# Questions on a minibinder for Protein yippee-like 3

Target, Protein yippee-like 3: MVRISKPKTFQAYLDDCHRRYSCAHCRAHLANHDDLISKSFQGSQGRAYLFNSVVNVGCGPAEERVLLTGLHAVADIHCENCKTTLGWKYEQAFESSQKYKEGKYIIELNHMIKDNGWD

Starting minibinder: GNKLRKIGKKKMRKKLLWLLKEFDKKNAYKYMGMVLNDPKLEDRIFEVFQKAAGVSDEELFLISLKEIKKAQQ

The predicted pose of the binder on its target:
């Protein structure tokens, strides 16, 4: 058991994922490229990616924030393994044009690495 | 988020030109010229960019274009 495979260090593994994003700090798996919605978002200090689904991510409390595109409820997100802040989850968007973001995750590009299946 | 991005005007100008070329290639250099030659317009766009966390590239382009079009009257 232990001699054949590594002990688990985080809850979910994306081992057979064609292209994977992982935490830049601790290498916990974060997202499948197939869940990427857009590479074209602004983060707090650079580019950010919008994902439909992520793993090994914990959410803080939802807080209302006024973005340029209107009022949103967002929760900061962190890597569950190492607790590094990653970005935020859009919990609610109050403008109809912004509803496509609801339930989706922003991860700042600086907090990710591409570590499997990238050619 | 609620916090202002740490961005300088040089990075803002580079990103703005990229957005203009991506989303309105025909008018990109005309609009960029307007911004560079109007310090009040440039300052308004800079404020937009400082507040842009959580906004897509297309949304940032549209908001910036709205400011440019206001300056045209």
């Amino acid at each position: 058991m232990v001699r054949i495979s590594k002990p688990k260090t985080f809850q979910a593994y994306l081992d057979d994922c064609h292209r994977r994003y992982s935490c830049a700090h601790c290498r916990a798996h974060l997202a499948n490229h197939d869940d990427l919605i857009s590479k074209s978002f602004q983060g707090s200090q650079g580019r950010a990616y919008l994902f439909n689904s992520v793993v090994n991510v914990g959410c803080g409390p939802a807080e209302e924030r006024v973005l340029l595109t209107g009022l949103h409820a967002v929760a900061d997100i962190h890597c569950e393994n190492c607790k590094t802040t990653l970005g935020w989850k859009y919990e609610q968007a109050f403008e109809s044009s912004q509803k496509y973001k609801e339930g989706k995750y922003i991860i700042e590009l600086n907090h990710m690495i591409k570590d499997n299946g990238w050619d | 988020g609620n916090k202002l991005r740490k961005i300088g005007k040089k990075k803002m100008r580079k990103k703005l030109l990229w957005l203009l070329k991506e989303f309105d290639k025909k008018n990109a250099y005309k609009y960029m010229g307007m911004v560079l030659n109007d310090p009040k317009l440039e300052d308004r766009i800079f404020e937009v960019f400082q507040k842009a966390a959580g906004v897509s590239d297309e949304e940032l382009f549209l908001i910036s274009l709205k400011e440019i079009k206001k300056a045209q009257q």

Every structure and binding outcome here is a computational prediction, not a measurement.

## The binder's central loop and its flanking helices

Problem: In the model, do the binder changes Gly1Glu, Ala52Ser and Ser56Gln tighten or loosen the complex?

Solution: Neither; the modelled complex is about as tight, so the start remains our working design. In the loop between binder helices 3 and 4, residue 52 still rests on target Gln42 and residue 56 on target Phe41. Position 1 has no steady contact either way. Binder Glu59 loses its hydrogen bond to target Tyr100 and its salt bridge to Lys101, without evident net cost.

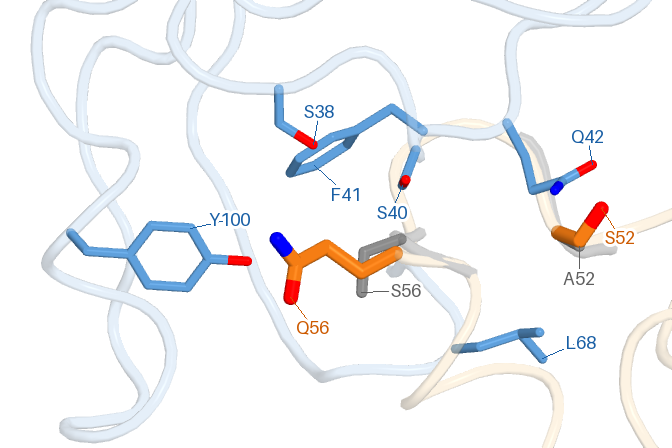
Ser56Gln and Ala52Ser near target Phe41 and Gln42, with old side chains gray, new ones orange and target residues blue. In every panel, a dashed line is a polar contact in that particular model; some don't hold up in repeat predictions, and the text doesn't count them.

Problem: After Ala53Pro and Val55Ser, does predicted binding go down?

Solution: No, it stays about level, and we keep neither change. Pro53 lies against target Gly43 and Ser44, which alanine only grazes. Ser55 loses valine's contact with target Thr69 but keeps the main-chain hydrogen bond to Gln42 and still touches Leu68, as binder Val48 now does. Gains and losses may cancel.

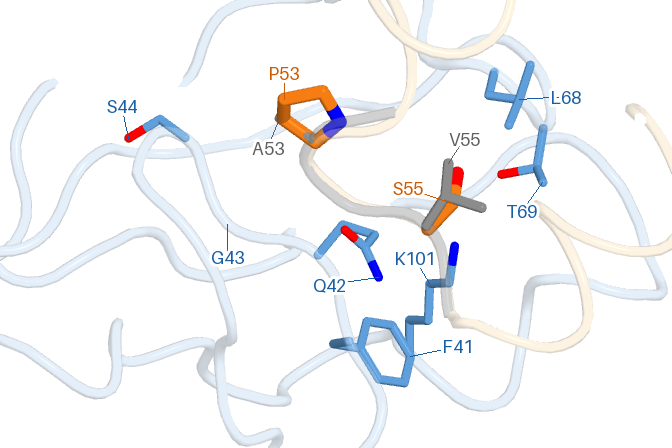
Val55Ser and Ala53Pro near target Gly43, Ser44, Leu68 and Thr69.

Problem: Would a mutant with Gly1Val and Ala52Leu outcompete the working design for the target?

Solution: No, it is predicted to lose badly, and it cannot be placed reliably on the target. Gly1 has no steady contact to lose, whereas Ala52 sits against target Gln42. Leucine may be too large there, though it is not tested alone.

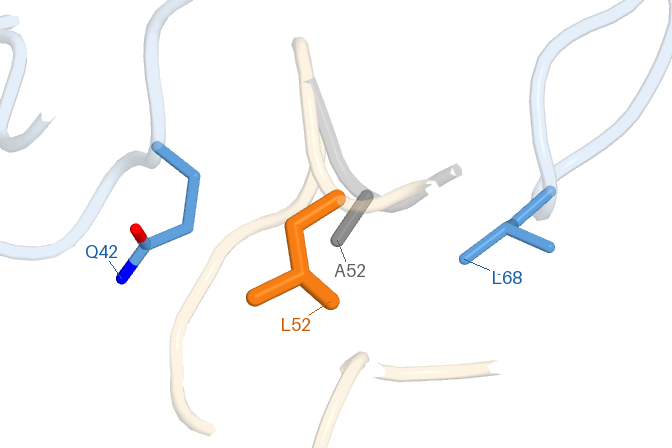
Ala52Leu near target Gln42 and Leu68.

Problem: Do Ala52Ile and Glu59Met tighten or loosen the modelled complex?

Solution: They loosen it greatly, leaving no dependable binding geometry. Glu59, on binder helix 4, hydrogen-bonds to target Gln98 and Tyr100 and pairs with Lys101, polar work that methionine cannot take over. Branched isoleucine may also crowd target Gln42, so either change could be responsible.

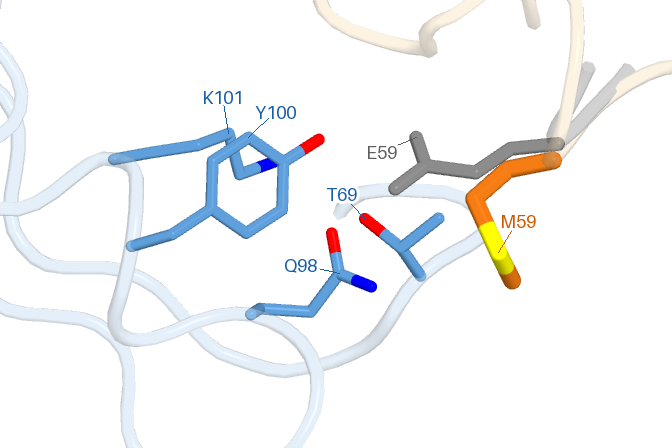
Glu59Met near target Thr69, Gln98, Tyr100 and Lys101.

Problem: With Lys51Asn, Val55Tyr and Ser56Asp, does predicted binding fall?

Solution: Yes, steeply, and the new contacts are too uncertain to read. In the working design, Lys51 and Val55 lean on target Leu68, and Ser56 on target Phe41. A bulky tyrosine could upset that fit, but we cannot separate the changes.

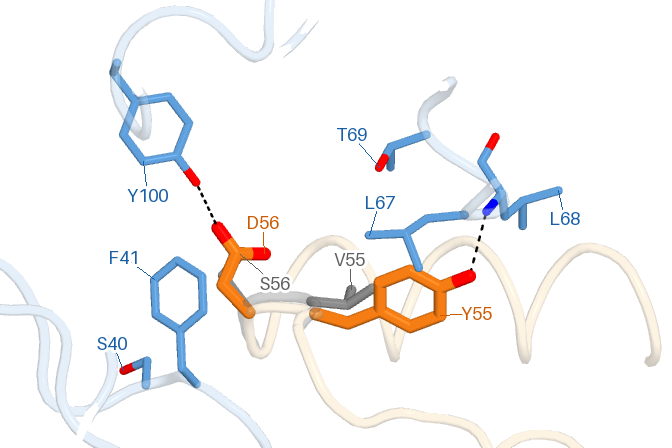
Val55Tyr and Ser56Asp near target Phe41, Leu68 and Thr69.

Problem: Would Ser56Phe alone outcompete the working design?

Solution: No, it is expected to lose by a wide margin, with no convincing placement. We might imagine the ring stacking on target Phe41, which serine touches, yet this single change is enough to unsettle the model. Perhaps the loop cannot accommodate a rigid aromatic group here.

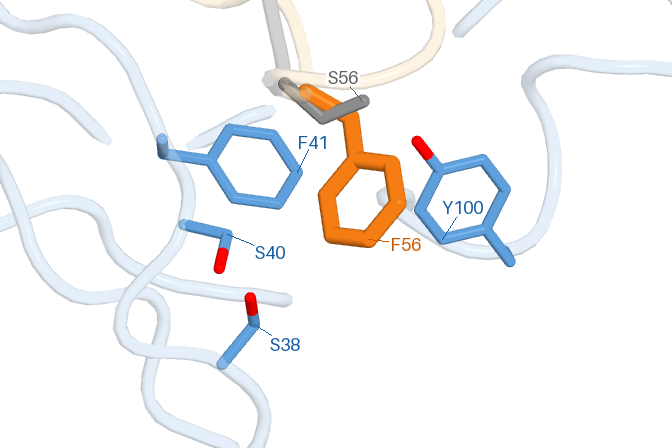
Ser56Phe near target Ser40, Phe41 and Tyr100.

Problem: In the model, do Val55Ser and Glu59Tyr tighten or loosen the complex?

Solution: They loosen it severely, and the binder's position becomes uncertain. Because Ser55 is tolerated alongside Pro53, suspicion falls on Tyr59, which lacks the negative charge to pair with target Lys101.

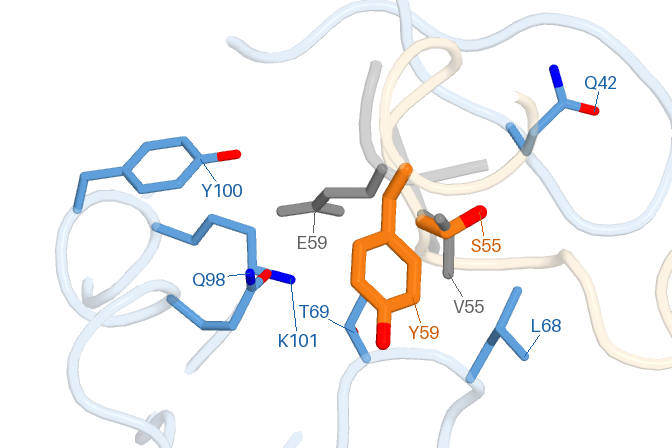
Val55Ser and Glu59Tyr near target Leu68, Gln98, Tyr100 and Lys101.

Problem: After Gly8Lys, Ala53Asp and Val55Tyr, does computed binding go down?

Solution: Yes, far down, with no trustworthy complex to inspect. Gly8 has no steady target contact to begin with. Asp53 might push a charge toward hydrophobic target Leu67 and Trp88, and Tyr55 might distort the loop, but neither idea is tested separately.

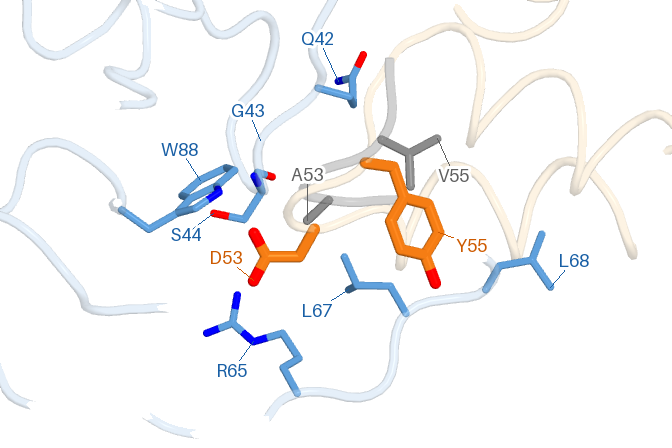
Ala53Asp and Val55Tyr near target Gln42, Leu67, Leu68 and Trp88.

Problem: Would a mutant with Ile45Met and Lys51Asn, both in helix 3, outcompete the working design?

Solution: Yes, the prediction is that it would, and it becomes the working design. Residue 45 makes no steady target contact before or after, and residue 51 stays on target Leu68, so the local contacts do not explain the gain. Elsewhere, binder Asp57 gains a salt bridge to target Arg47, while binder Lys15 now lies near that same positive charge.

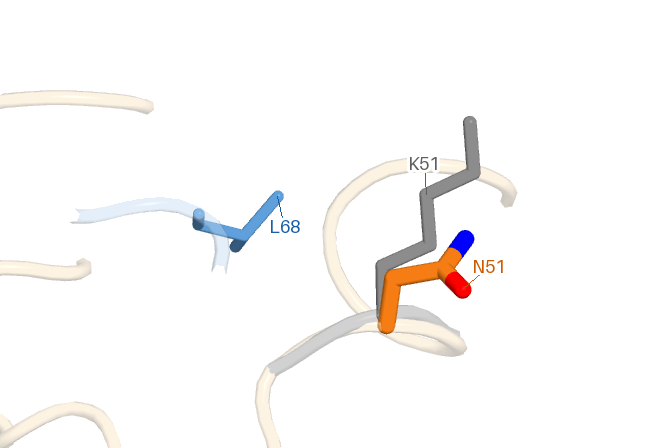
Lys51Asn beside target Leu68.

## Around target Arg47

Problem: Does Lys15Leu tighten or loosen the modelled complex?

Solution: It tightens it, and we carry Leu15 forward. Lysine on binder helix 1 holds a positive charge near target Arg47, whereas neutral leucine merely brushes target Gln42. Relief of repulsion is the likely reason. Binder Arg5 also picks up a hydrogen bond to target Gln42 and settles against it and Ser44.

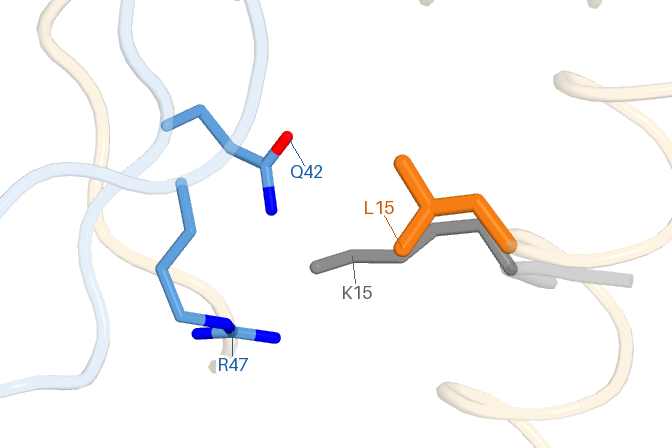
Lys15Leu near target Gln42 and Arg47.

Problem: After Ser56Lys and Asp57Ser, does predicted binding drop?

Solution: Yes, sharply. Lys56 still touches target Phe41, and Ser57 hydrogen-bonds to target Ser40 and Gln42, but the salt bridge to Arg47 is gone. Binder Arg5 and Ala52 also let go of Gln42, although binder Trp18 meets Arg47. Removing an acid while adding a base probably suits this patch poorly.

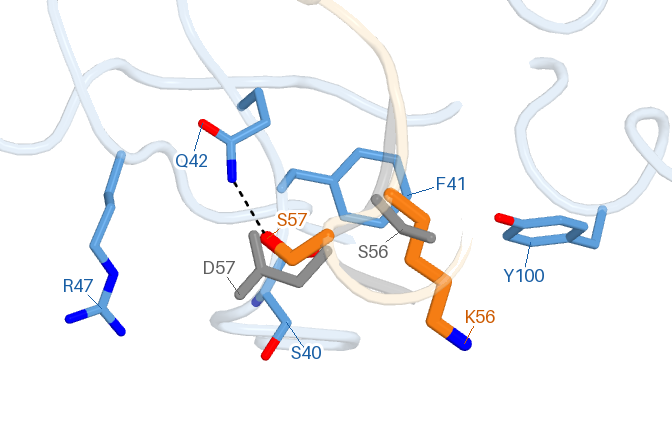
Asp57Ser and Ser56Lys near target Ser40, Phe41, Gln42 and Arg47.

## The binder's N-terminal loop and first helix

Problem: Would a mutant with Lys3Phe, Lys11Leu and Leu19Ile outcompete the working design?

Solution: Yes, it is predicted to, and all three changes join the working design. Where Lys3 has no steady partner, Phe3 nestles against target Leu67, Val74 and Trp88. Residue 11 remains without steady contact, and Ile19 now just grazes target Gln42. Covering the hydrophobic patch is the most plausible benefit, though no mutant isolates it.

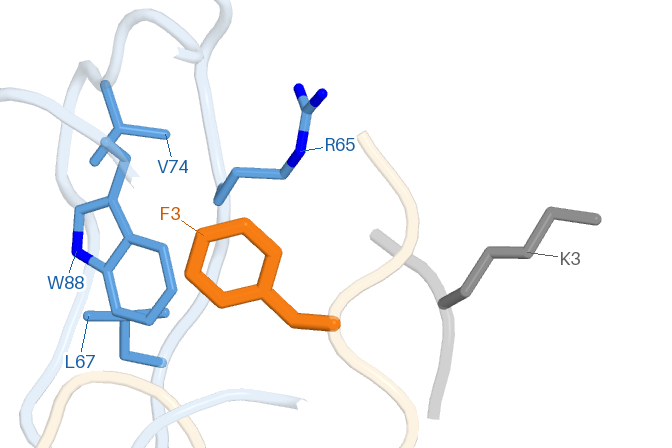
Lys3Phe near target Leu67, Val74 and Trp88.

## Along target Phe41, Gln42 and Leu68

Problem: In the model, do Ser56Tyr and Glu59Phe tighten or loosen the complex?

Solution: They loosen it drastically, and no reliable arrangement emerges. Two earlier suspects meet here: an aromatic ring at position 56, beside target Phe41, and removal of the acid that engages target Gln98, Tyr100 and Lys101.

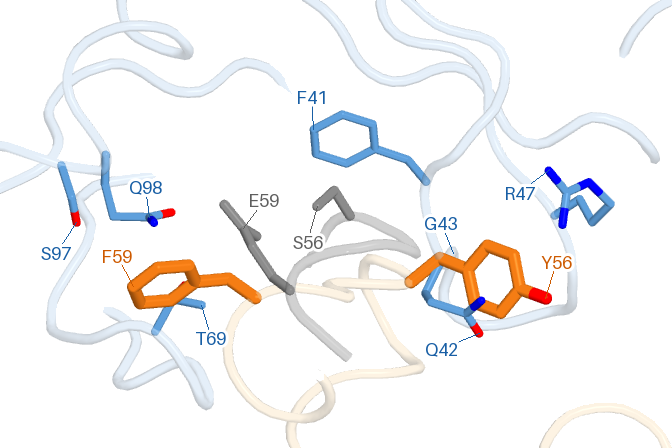
Glu59Phe and Ser56Tyr, overlaid on the working design's pose, near target Phe41, Thr69 and Gln98.

Problem: With Trp18Lys and Val55Tyr, does predicted binding go down?

Solution: Yes, a long way. Tyr55 keeps valine's contacts and adds target Leu67 and a hydrogen bond to the Leu68 backbone. However, binder Asn51 leaves Leu68, and binder Glu59 trades its hydrogen bond to target Tyr100 for one to Thr69. Lys18 also puts a positive charge near target Arg47, which tryptophan only skims. Rearrangement, repulsion or both may outweigh the added contacts.

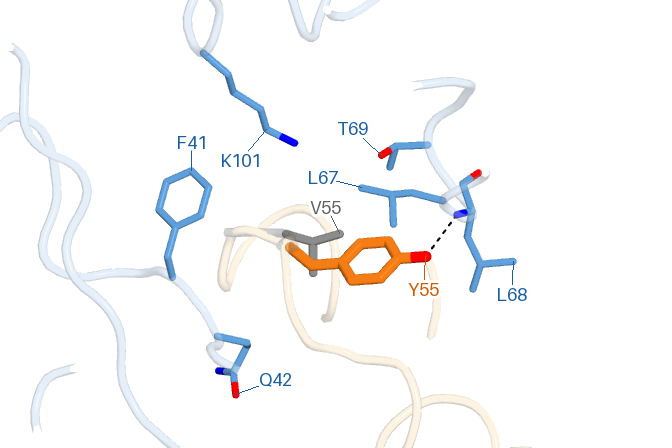
Val55Tyr near target Gln42, Leu67, Leu68 and Thr69.

Problem: Would a mutant with Tyr29Asp, Asn51Lys and Ala53Gly outcompete the working design?

Solution: No, it is expected to lose. Position 29 has no steady target contact, and either residue at 51 touches target Leu68. Gly53 gives up alanine's packing against target Ser44 and may make the loop floppier. Restoring Lys51 also undoes part of an earlier favorable pair, so the cause stays open.

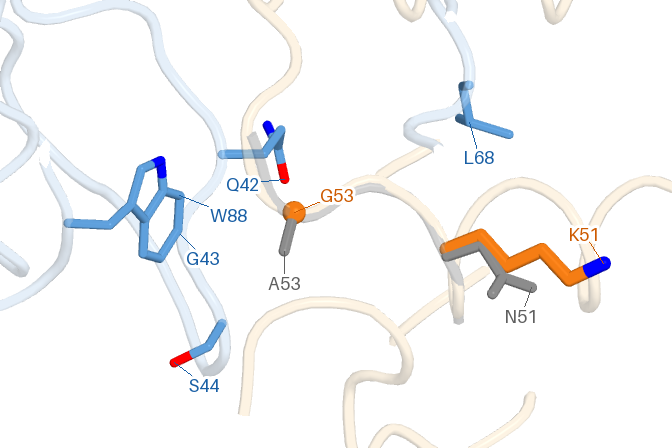
Ala53Gly and Asn51Lys near target Gly43, Ser44 and Leu68.

Problem: Do Arg5Met and Asp57Leu tighten or loosen the computed complex?

Solution: They loosen it greatly. Both new side chains lie against the target, and residue 57 keeps its main-chain bond to target Ser40. But neither can hydrogen-bond to target Gln42, the salt bridge to target Arg47 disappears, and binder Leu60 slips off Gln42. Nonpolar packing seems a poor substitute on this polar surface.

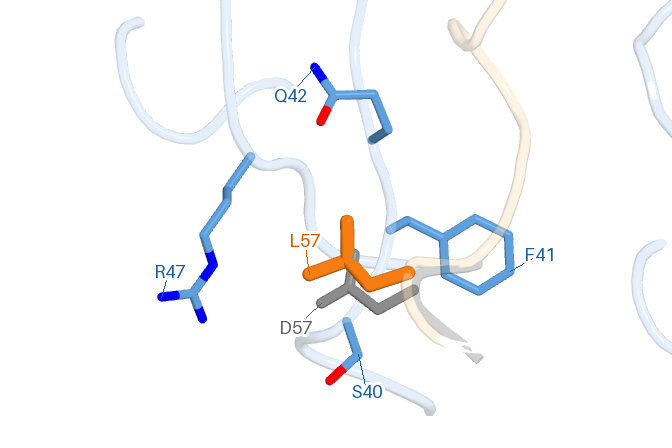
Asp57Leu near target Ser40, Phe41, Gln42 and Arg47.

Problem: After Val48Tyr and Ala53Tyr, does predicted binding fall?

Solution: Yes, heavily. Tyr48 presses on target Leu68, which valine hardly reaches, and residue 53 shifts from target Ser44 to Gly43. Meanwhile, binder Phe3 loses target Leu67 and Val74, and binder Gly1 its backbone hydrogen bond to target Arg65. The added bulk may displace the binder's N-terminal loop.

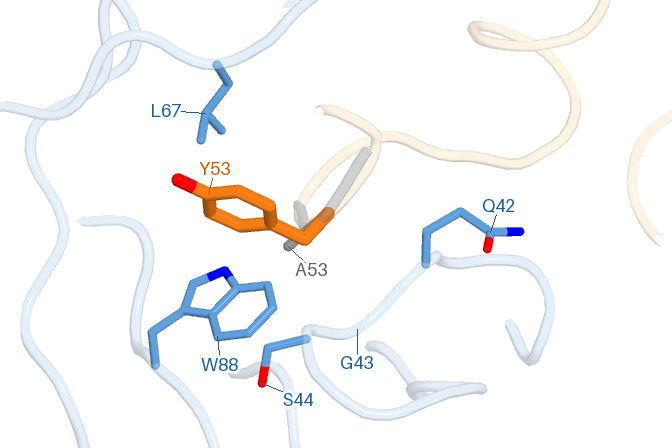
Ala53Tyr near target Gly43, Ser44, Leu67 and Trp88.

Problem: Would a mutant with Trp18Glu, Ser56Glu and Asp57Gln outcompete the working design?

Solution: Plausibly not; they look evenly matched in the model, so the working design stays. Residue 18 remains peripheral, Glu56 adds a hydrogen bond to target Tyr100, and Gln57 replaces the salt bridge to target Arg47 with a hydrogen bond while keeping the one to Gln42. Binder Leu4 gains target Arg65, and binder Lys14 and Leu15 reach target Gln45. Perhaps offsetting this, binder Gly1 loses its bond to Arg65, and binder Arg5 its hold on target Gln42 and Ser44.

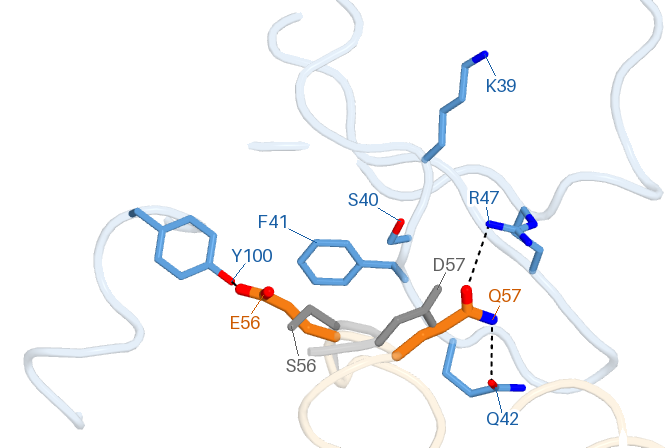
Asp57Gln and Ser56Glu near target Phe41, Gln42, Arg47 and Tyr100.

Problem: In the model, does Gly54Trp tighten or loosen the complex?

Solution: It loosens it severely. Tryptophan reaches target Gly87, Trp88, Ile106 and Glu108, and its backbone still bonds to Gln42 and Tyr90, but no longer to Lys101. Binder Phe3 comes off target Leu67 and Val74, and binder Ala52 off Gln42. Having no side chain probably lets glycine sit close without disturbing its neighbors.

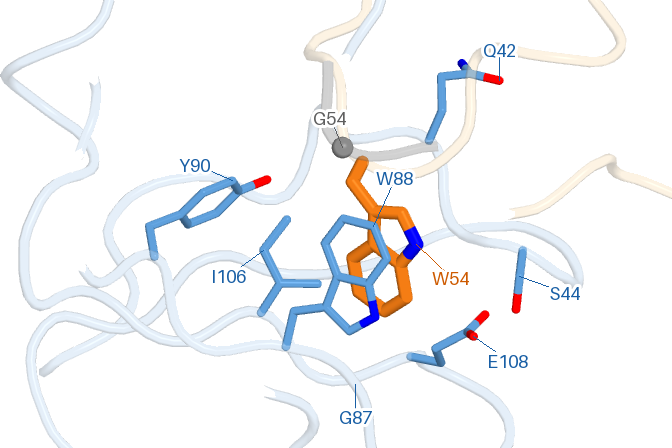
Gly54Trp near target Gln42, Trp88, Tyr90, Ile106 and Glu108.

## The whole interface

The best design carries Lys3Phe, Lys11Leu, Lys15Leu, Leu19Ile, Ile45Met and Lys51Asn, and is predicted to bind far better than the start.

Its sequence: GNFLRKIGKKLMRKLLLWILKEFDKKNAYKYMGMVLNDPKLEDRMFEVFQNAAGVSDEELFLISLKEIKKAQQ

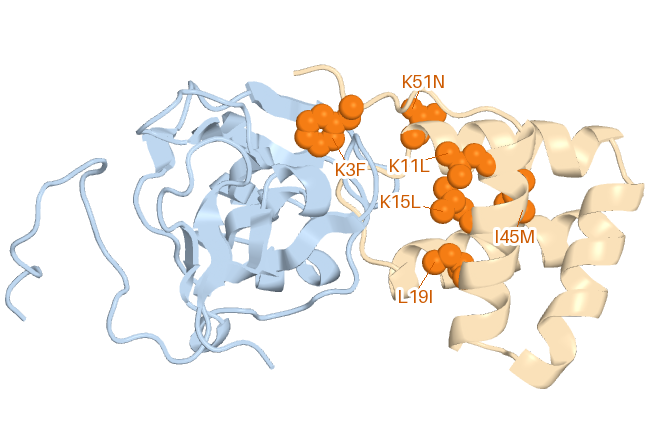
The final complex, with the target pale blue, the binder pale orange and side chains that differ from the start as orange spheres.

What, then, does this target want? The predictions favor a compact binder loop whose backbone does much of the work: Gly54 and Val55 hydrogen-bond to the main chain of target Gln42, and nearby Asp57 to that of target Ser40. They favor glycine at 54, small residues at 52 and 53, valine or serine at 55, and serine at 56, where glutamine and glutamate also appear tolerable.

Around this loop, they favor matching the target's chemistry. Binder Glu59 supplies an acid for target Gln98, Tyr100 and Lys101, and position 57 suits aspartate, or perhaps glutamine, able to bond with both Gln42 and Arg47 of the target. Binder Arg5 and Leu60 also hold Gln42, while Asn51, Val55 and Ile63 gather around target Leu68. An aromatic residue at binder position 3 covers target Leu67, Val74 and Trp88, and a neutral one at 15 avoids repelling Arg47.

The predictions disfavor positive charge near target Arg47, hydrophobic replacements at binder positions 57 and 59, and bulky hydrophobic or aromatic side chains from 52 to 56, even when they add contacts. These lessons are firmest at positions 15, 54 and 56, where single changes test them; the rest are inferred from combined changes and modelled contacts.